# Side-chain substitutions at a nanobody interface with a YdhG-like domain

The starting design is a nanobody that rests all three complementarity-determining regions (CDRs) against a YdhG-like domain-containing protein.

Target sequence: MPLRPAEGAPEKLIPVFQELKKLLVPFAAGLKVTDEPRHYALTGPSTPASRGKEVWFGGAVVAKRYVSFHLMPVYAFPDLLRNVSPALKQRMQGKSCFNFTRIDPELISELKRLVKSGYARFKKEGLISS

Starting nanobody: QVQLVESGGGLVQAGGSLRLSCAASGFTLIPFEEAWYRQAPGKEREWVAAIFILSGFTKYADSVKGRFTISRDNAKNTVYLQMNSLKPEDTAVYYCYVFGRGEYWGQGTQVTVSA

Predicted starting complex, target first:
């Protein structure tokens, strides 16, 4: 099923969503952007490395009890998680989703660096051609 | 509109081989992972094998390692599970699983291994 915002999510999650969205906005050039009140996503265009299909880079979505931040480079290349702090790892669900109920500046700064590393890795692998 | 169609199941004697196929259609995004799961009657669905499509990395459950091989034909958008040295314990419904922008499951194909 496609990723969708949850109905009835608390308004207090909107500021969290906005902060997480800011981590992705700098990388939007040359990518397909979904920009909605409770859902932001970046999708790379088709390349030879993606076998002629689009590639999801990441996104933020307001879920029922938290904001989910998805960073697909860490799913595809788990070595990117090698030096991630235990605190950030505790926010992970699955292989590429980080859940937040509030802004934690140290975790947001760490996540920002991880997004940059993920973007660089997708470029290195030919999945984003800019 | 996304569809996963498994095929290749059947009845086979212990020690025999089968190849399962999972044909995928309707995806606009390249998936990140395709996997096989299986479920025996009265038991929980269990993971069998996975392929991480962008890296080509493969993983196997200990119970099938060395006997099963997961592979992909990118032109046909089809993933295979080659099952060798089959045992009665491998009897189950086998499900294709794909992770992309969401989780997707096939309807399953029956594998029955007779003694």
């Amino acid at each position: 099923m496609p990723l969708r915002p949850a109905e009835g999510a608390p308004e207090k999650l909107i500021p969290v969503f906005q902060e997480l969205k800011k981590l992705l906005v700098p990388f939007a050039a040359g990518l397909k952007v979904t920009d909605e009140p409770r859902h932001y996503a970046l999708t790379g265009p088709s390349t030879p490395a993606s076998r002629g299909k689009e590639v999801w880079f990441g996104g933020a979505v307001v879920a029922k009890r938290y904001v989910s931040f998805h960073l697909m480079p860490v799913y595809a290349f788990p070595d990117l998680l090698r030096n991630v702090s235990p605190a950030l790892k505790q926010r992970m669900q699955g292989k590429s989703c980080f859940n937040f109920t509030r802004i934690d500046p140290e975790l947001i700064s760490e996540l920002k660096r991880l997004v940059k590393s993920g973007y660089a890795r997708f470029k290195k692998e030919g999945l984003i051609s800019s | 509109q996304v569809q996963l169609v498994e095929s290749g199941g059947g009845l086979v004697q212990a020690g025999g081989s089968l190849r399962l196929s999972c044909a995928a259609s309707g995806f606009t995004l390249i998936p990140f992972e395709e996997a096989w799961y299986r479920q025996a009657p009265g038991k929980e669905r269990e993971w069998v094998a996975a392929i991480f499509i962008l890296s080509g990395f493969t993983k196997y459950a200990d119970s099938v390692k060395g006997r099963f091989t997961i592979s992909r034909d990118n032109a046909k958008n089809t993933v295979y599970l080659q099952m060798n040295s089959l045992k009665p314990e491998d009897t189950a419904v086998y499900y294709c699983y794909v992770f992309g922008r969401g989780e997707y499951w096939g309807q399953g194909t029956q594998v029955t291994v007779s003694a």

All structures here are modelled, and every effect on binding is a prediction drawn from them. Numbering runs sequentially along each chain, without an antibody scheme.

CDR1 makes backbone hydrogen bonds with target Glu54 and sets its Phe32 against a hydrophobic patch of target Val55, Trp56, Met72, Tyr75 and Ala76. Binder Glu33, Phe52 and Phe99 gather around target Tyr75, with Glu33 also forming a salt bridge to target Lys95. Each variant introduces substitutions into the working design, the best nanobody so far, and is compared with it.

## 1. Positions 32 and 104

This variant changes phenylalanine 32 to leucine, at the hydrophobic patch, and tyrosine 104 to leucine, where there is no lasting contact. It ranks far worse and yields no reliable binding arrangement. Leucine may cover the patch poorly, although the two substitutions are not separated.

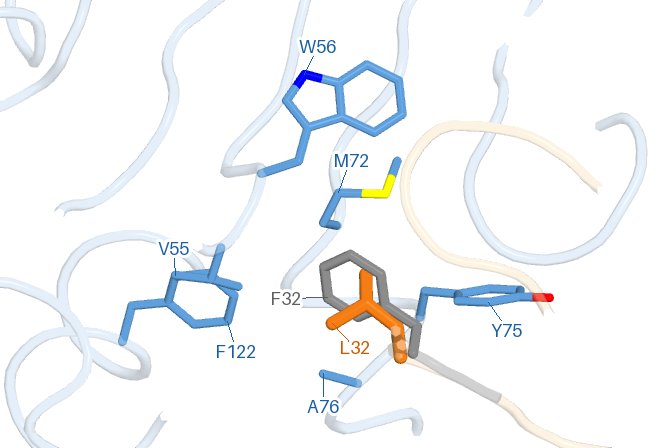
Phenylalanine 32 to leucine beside target Val55, Trp56, Met72 and Tyr75, with the old side chain gray, the new orange and the target blue. Here and below, any dashes link polar atoms that lie close in one sampled model; the discussion ignores those that don't recur across predictions.

## 2. Positions 54, 99, 101 and 104

The substitutions are leucine 54 to phenylalanine, phenylalanine 99 to tyrosine, arginine 101 to tyrosine and tyrosine 104 to histidine. Beforehand, Leu54 lies against target Ala76 and Leu127, Phe99 against target Tyr75, and Arg101 against target His39 and Trp56.

The modelled interface deteriorates. The new tyrosines reach additional target residues, while binder Phe32 exchanges target Trp56 for Phe122. The added bulk may displace Phe32, but the contacts identify no single cause.

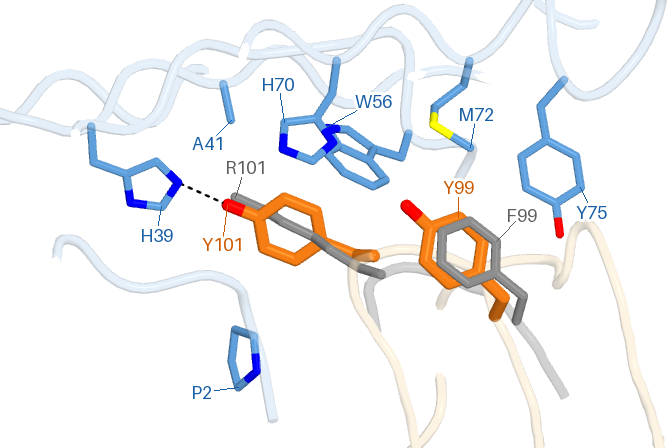
Arginine 101 to tyrosine and phenylalanine 99 to tyrosine, with target His39, Ala41, Trp56, Met72 and Tyr75.

## 3. Positions 28 and 32

Threonine 28 to glycine alters a residue whose backbone pairs with target Glu54, while phenylalanine 32 to leucine again alters the patch contact. The variant ranks far worse, and its placement is uncertain. Glycine may loosen the loop, though the leucine shared with variant 1 casts suspicion on the lost ring.

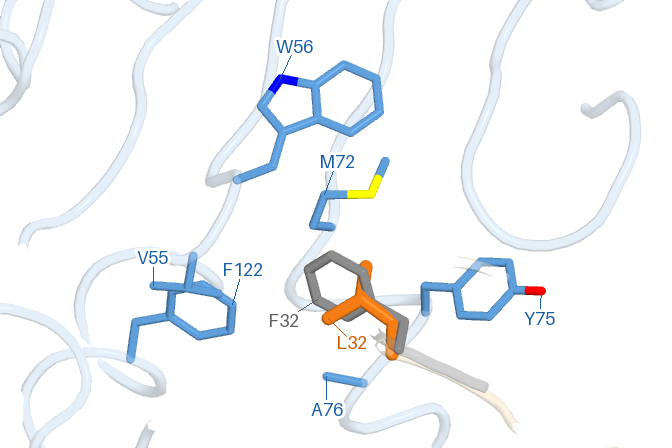
Phenylalanine 32 to leucine among target Val55, Trp56, Met72, Tyr75 and Ala76.

## 4. Position 103

Glutamate 103 to histidine changes a CDR3 residue without a regular target partner. The ranking is essentially unchanged, and the substitution is not kept. His103 makes a backbone hydrogen bond to target Met1, and binder Tyr104 meets target Pro2. Contacts with a possibly mobile chain end may be worth little.

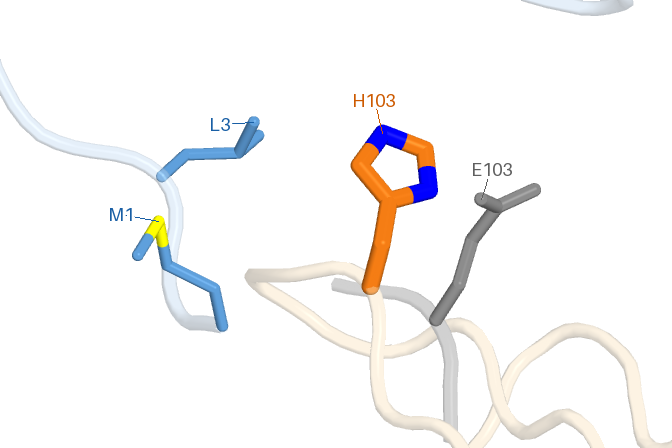
Glutamate 103 to histidine near target Met1 and Leu3.

## 5. Positions 30 and 32

Isoleucine 30 to glycine accompanies phenylalanine 32 to lysine. Ile30 lies along target Ser50, Arg51, Lys53 and Val55, beside the patch that Phe32 covers. The modelled interface deteriorates sharply, leaving no trustworthy arrangement. Removing one hydrophobic side chain and putting a charge in place of another could both be costly.

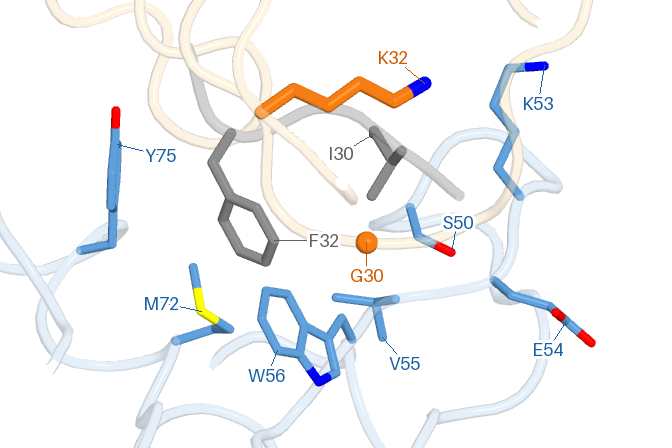
Phenylalanine 32 to lysine and isoleucine 30 to glycine, laid onto the earlier design's pose beside target Ser50, Val55, Trp56 and Tyr75.

## 6. Position 99

The sole substitution is phenylalanine 99 to leucine, where CDR3 meets target Tyr75. This variant ranks far worse and cannot be placed with confidence. Since leucine is also hydrophobic, the size or flat face of the ring probably matters.

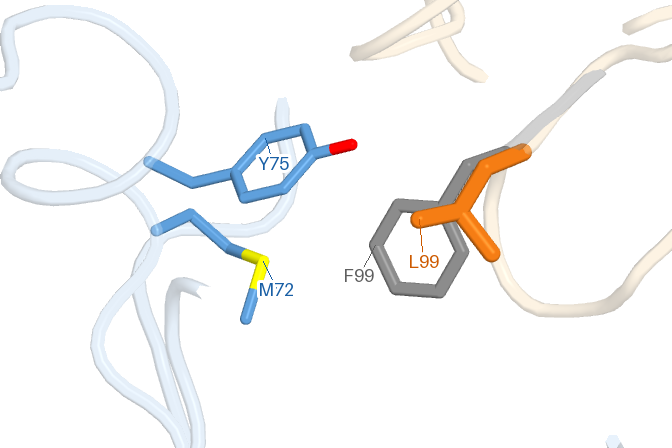
Phenylalanine 99 to leucine beside target Met72 and Tyr75.

## 7. Position 30

Isoleucine 30 to arginine replaces the side chain lying against target Ser50, Arg51, Lys53 and Val55. A large deterioration follows, with no dependable model of the complex. Arginine probably sacrifices compact packing while bringing positive charge to an already positive loop.

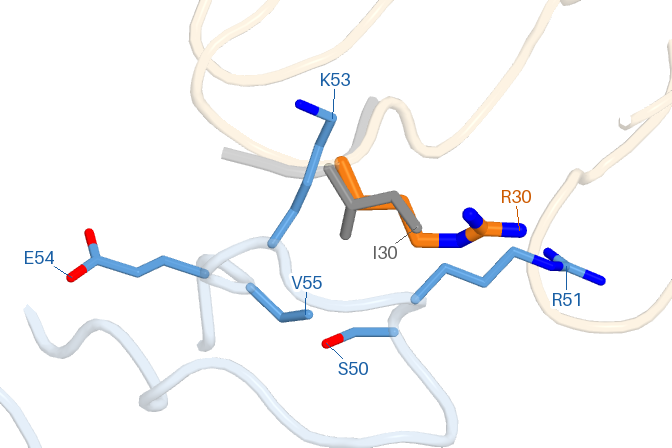
Isoleucine 30 to arginine, with target Ser50, Arg51, Lys53, Glu54 and Val55.

## 8. Positions 52, 53, 100 and 102

This variant combines phenylalanine 52 to methionine, isoleucine 53 to valine, glycine 100 to alanine and glycine 102 to serine. Phe52 contacts target Tyr75 and Lys95, the Ile53 backbone bonds to target Arg51, and the glycines graze target Trp56 and Met1.

It ranks better and becomes the working design. Met52 keeps only target Tyr75, and the other new residues make glancing contacts, so the contacts do not explain the gain. Replacing glycines may stiffen CDR3, but no substitution can be credited alone.

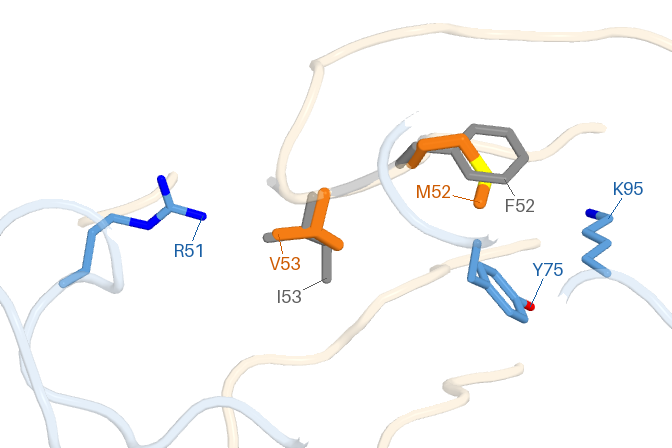
Phenylalanine 52 to methionine and isoleucine 53 to valine, with target Arg51, Tyr75 and Lys95.

## 9. Positions 28, 32, 99 and 100

Threonine 28 to tryptophan joins phenylalanine 32 to leucine, phenylalanine 99 to isoleucine and alanine 100 to aspartate. Thr28 pairs with target Glu54, both rings touch target Met72 and Tyr75, and Ala100 brushes target Trp56.

The combination ranks far worse. The backbone bond survives, but Leu32 loses target Trp56 and Ala76, and Ile99 scarcely reaches target Tyr75. Thinner coverage of the patch is a likely cause.

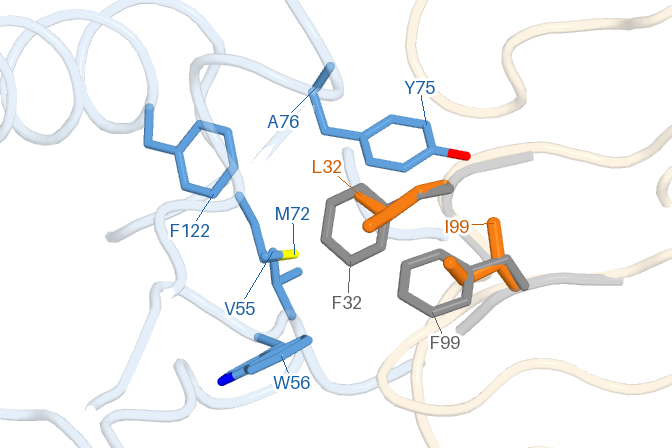
Phenylalanine 32 to leucine and phenylalanine 99 to isoleucine, with target Trp56, Met72, Tyr75 and Ala76.

## 10. Positions 29 and 32

Leucine 29 to valine and phenylalanine 32 to valine shorten the side chains that meet target Glu54 and Val55 and the adjoining patch. The modelled interface deteriorates. Val29 retains only target Glu54, and Val32 only target Tyr75 and Ala76, suggesting that the valines lack the reach to span this surface.

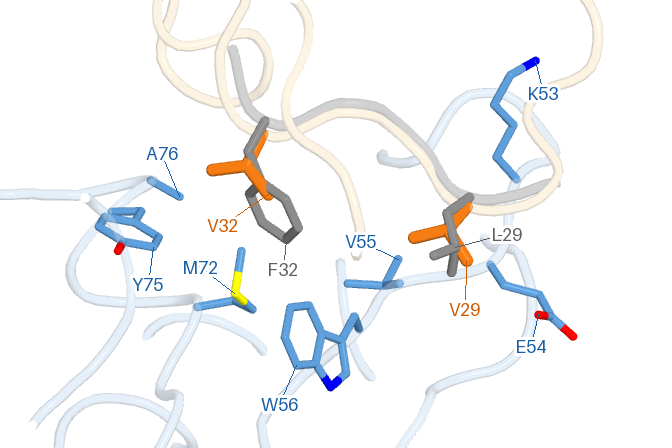
Phenylalanine 32 to valine and leucine 29 to valine, with target Glu54, Val55, Trp56 and Tyr75.

## 11. Position 57

Phenylalanine 57 to glutamate changes a CDR2 residue that makes no sustained contact. The variant ranks better, and the substitution is carried forward. Glu57 also stays clear of the target, so direct contacts offer no explanation. A charged side chain may simply suit an exposed position better.

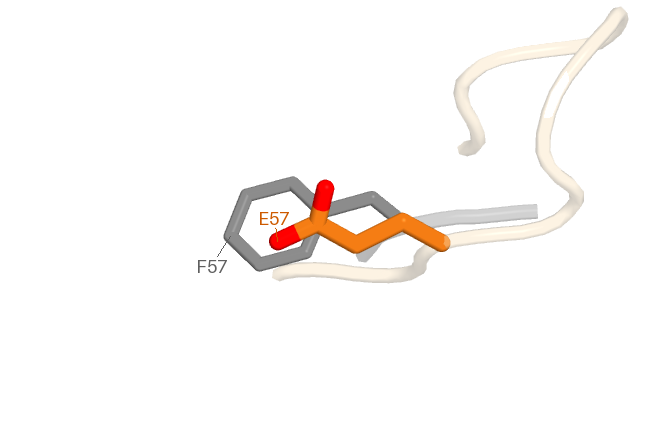
Phenylalanine 57 to glutamate, with no target residue near enough to draw.

## 12. Positions 29, 32, 99 and 101

The substitutions are leucine 29 to methionine, phenylalanine 32 to proline, phenylalanine 99 to valine and arginine 101 to leucine. Both rings cover the patch, Leu29 and Arg101 touch target Trp56, and Arg101 now hydrogen-bonds to target Thr43.

The result ranks far worse, with no credible placement. Losing both rings is a plausible cause, and proline may also distort CDR1.

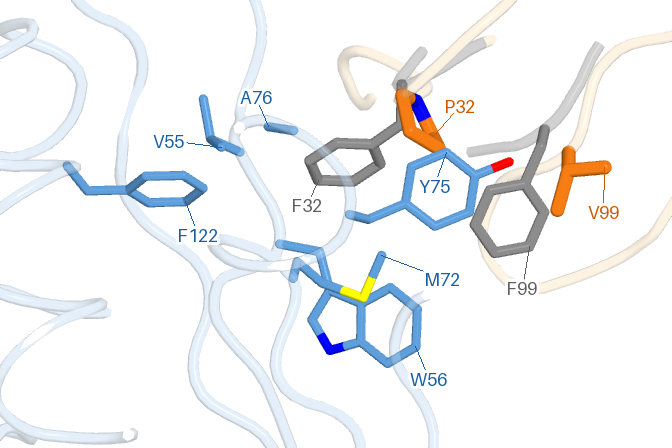
Phenylalanine 32 to proline and phenylalanine 99 to valine, laid onto the earlier design's pose beside target Trp56, Met72 and Tyr75.

## 13. Positions 29, 33, 55 and 101

Here leucine 29 to valine comes with glutamate 33 to glycine, serine 55 to aspartate and arginine 101 to asparagine. Glu33 bonds to target Tyr75 and Lys95, Ser55 skims target Ala76, and Leu29 and Arg101 both meet target Trp56.

The modelled interface deteriorates greatly, and the nanobody's position becomes uncertain. Glycine cannot supply the hydrogen bond or salt bridge of the Glu33 side chain, which may account for part of the loss.

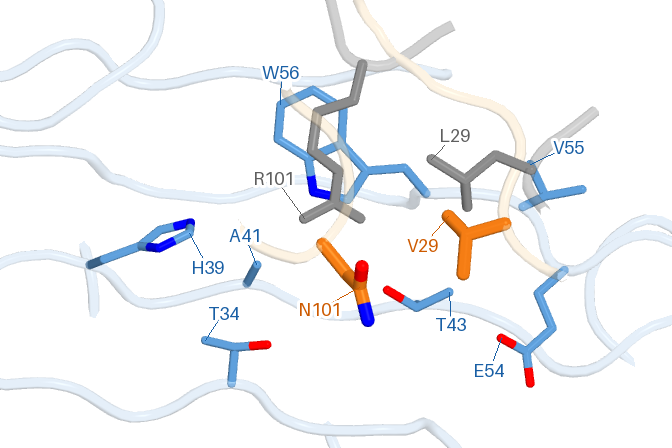
Leucine 29 to valine and arginine 101 to asparagine, with target Thr43, Glu54, Val55 and Trp56.

## 14. Position 30

Isoleucine 30 to glutamate places an acid where the binder touches target Ser50, Lys53 and Val55. The variant ranks worse. Glu30 forms salt bridges with target Arg51 and Lys53 but leaves target Val55, and binder Phe27 loses a backbone hydrogen bond to target Lys53. With arginine also disfavored, hydrophobic fit appears to matter more here than charge pairing.

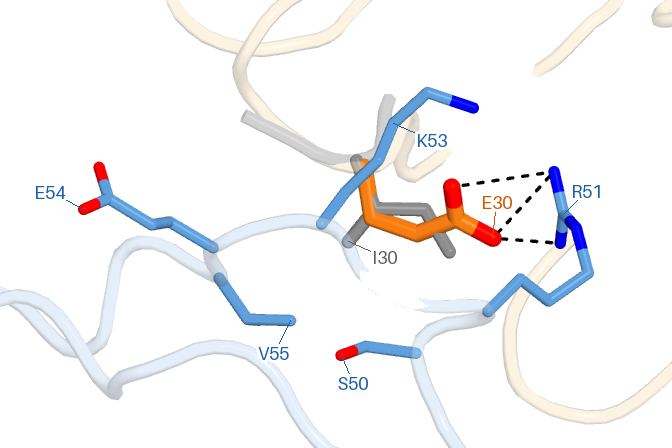
Isoleucine 30 to glutamate beside target Ser50, Arg51, Lys53 and Val55.

## 15. Positions 28, 30, 54 and 101

This variant changes threonine 28 to asparagine, isoleucine 30 to phenylalanine, leucine 54 to glycine and arginine 101 to serine. Thr28 and Ile30 pair with target Glu54, Leu54 meets target Ala76 and Leu127, and Arg101 bonds to target Thr43.

It ranks worse than the working design. Asn28 adds a hydrogen bond to target Glu54 and Phe30 reaches target Leu127, but Gly54 loses contact and Ser101 lacks the Thr43 bond. These losses may outweigh the gains.

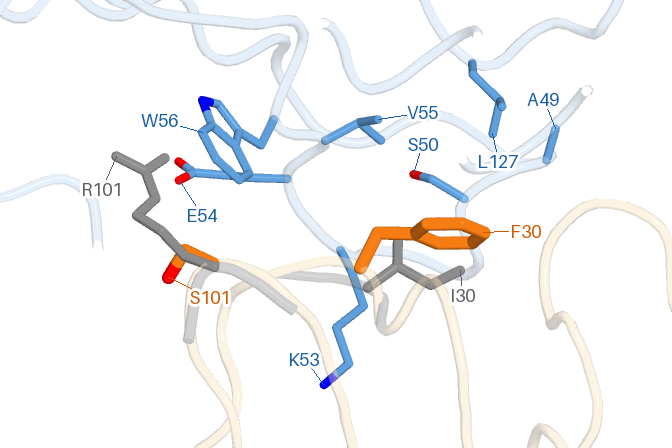
Isoleucine 30 to phenylalanine and arginine 101 to serine, with target Ser50, Val55, Trp56 and Leu127.

## 16. Positions 29 and 58

Leucine 29 to phenylalanine is paired with threonine 58 to isoleucine. Leu29 rests on target Glu54 and Trp56, while Thr58 has no consistent partner.

The modelled interface improves, and both substitutions enter the working design. Phe29 spans target Thr43, Glu54, Val55 and Trp56, and binder Phe32 regains target Val55. Broader packing is a plausible reason, although an indirect effect of Ile58, which remains off the target, cannot be excluded.

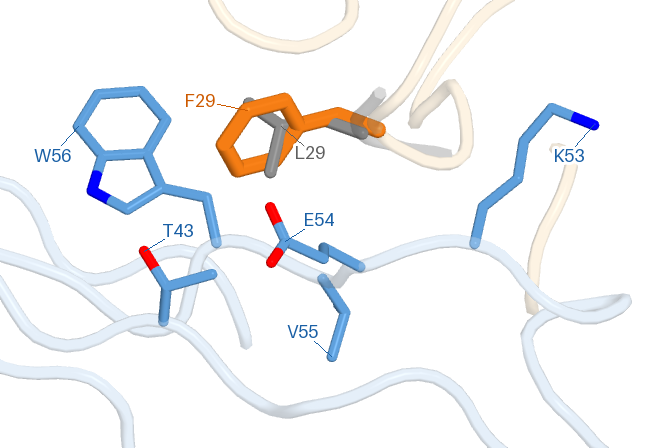
Leucine 29 to phenylalanine, with target Thr43, Glu54, Val55 and Trp56.

## 17. Positions 32 and 55

Phenylalanine 32 to tyrosine adds a hydroxyl at the patch, and serine 55 to histidine enlarges a residue now touching target Phe77. The pair ranks worse. His55 keeps its partner, while Tyr32 hydrogen-bonds to the backbone of target Trp56 but stops packing against that residue and target Val55. Binder Phe29 also loses Val55, so accommodating the hydroxyl may cost more than its bond returns.

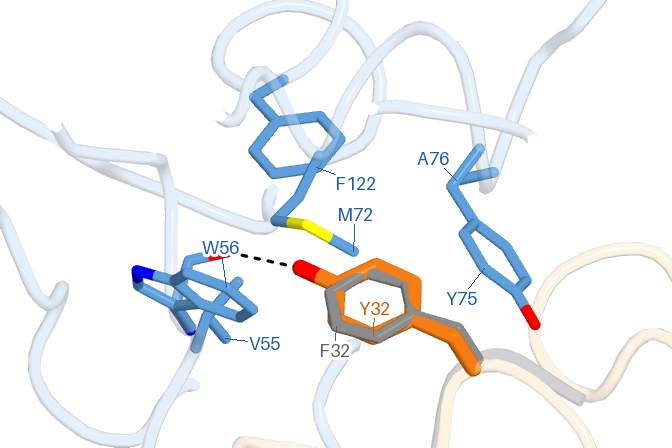
Phenylalanine 32 to tyrosine among target Val55, Trp56, Met72, Tyr75 and Phe122.

## The resulting design and what the target favors

Variant 16 is the best design overall, ranking far better than the start, with a confidently predicted interface. It carries Phe29, Met52, Val53, Glu57, Ile58, Ala100 and Ser102.

Final nanobody: QVQLVESGGGLVQAGGSLRLSCAASGFTFIPFEEAWYRQAPGKEREWVAAIMVLSGEIKYADSVKGRFTISRDNAKNTVYLQMNSLKPEDTAVYYCYVFARSEYWGQGTQVTVSA

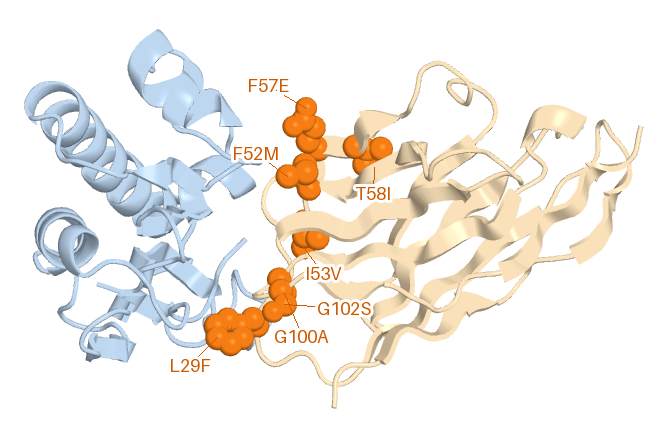
The final complex, with the target pale blue, the binder pale orange and side chains that differ from the start as orange spheres.

The predictions favor phenylalanine at binder positions 32 and 99, covering the hydrophobic surface around target Trp56, Met72 and Tyr75. Every variant replacing either ring ranks worse, although only position 99 is tested alone. Position 30 favors isoleucine over either charge, with its backbone and that of Thr28 paired to target Glu54.

Evidence from combined substitutions is less direct. It supports a broad aromatic side chain at 29, glutamate at 33 facing target Tyr75 and Lys95, leucine at 54 against target Ala76 and Leu127, and arginine at 101 beside target Trp56. Methionine is accommodated at 52, and Glu57 shows that a position outside the interface can improve the ranking.

The predictions disfavor shrinking the central rings, making them more polar, or trading hydrophobic packing for extra hydrogen bonds and salt bridges.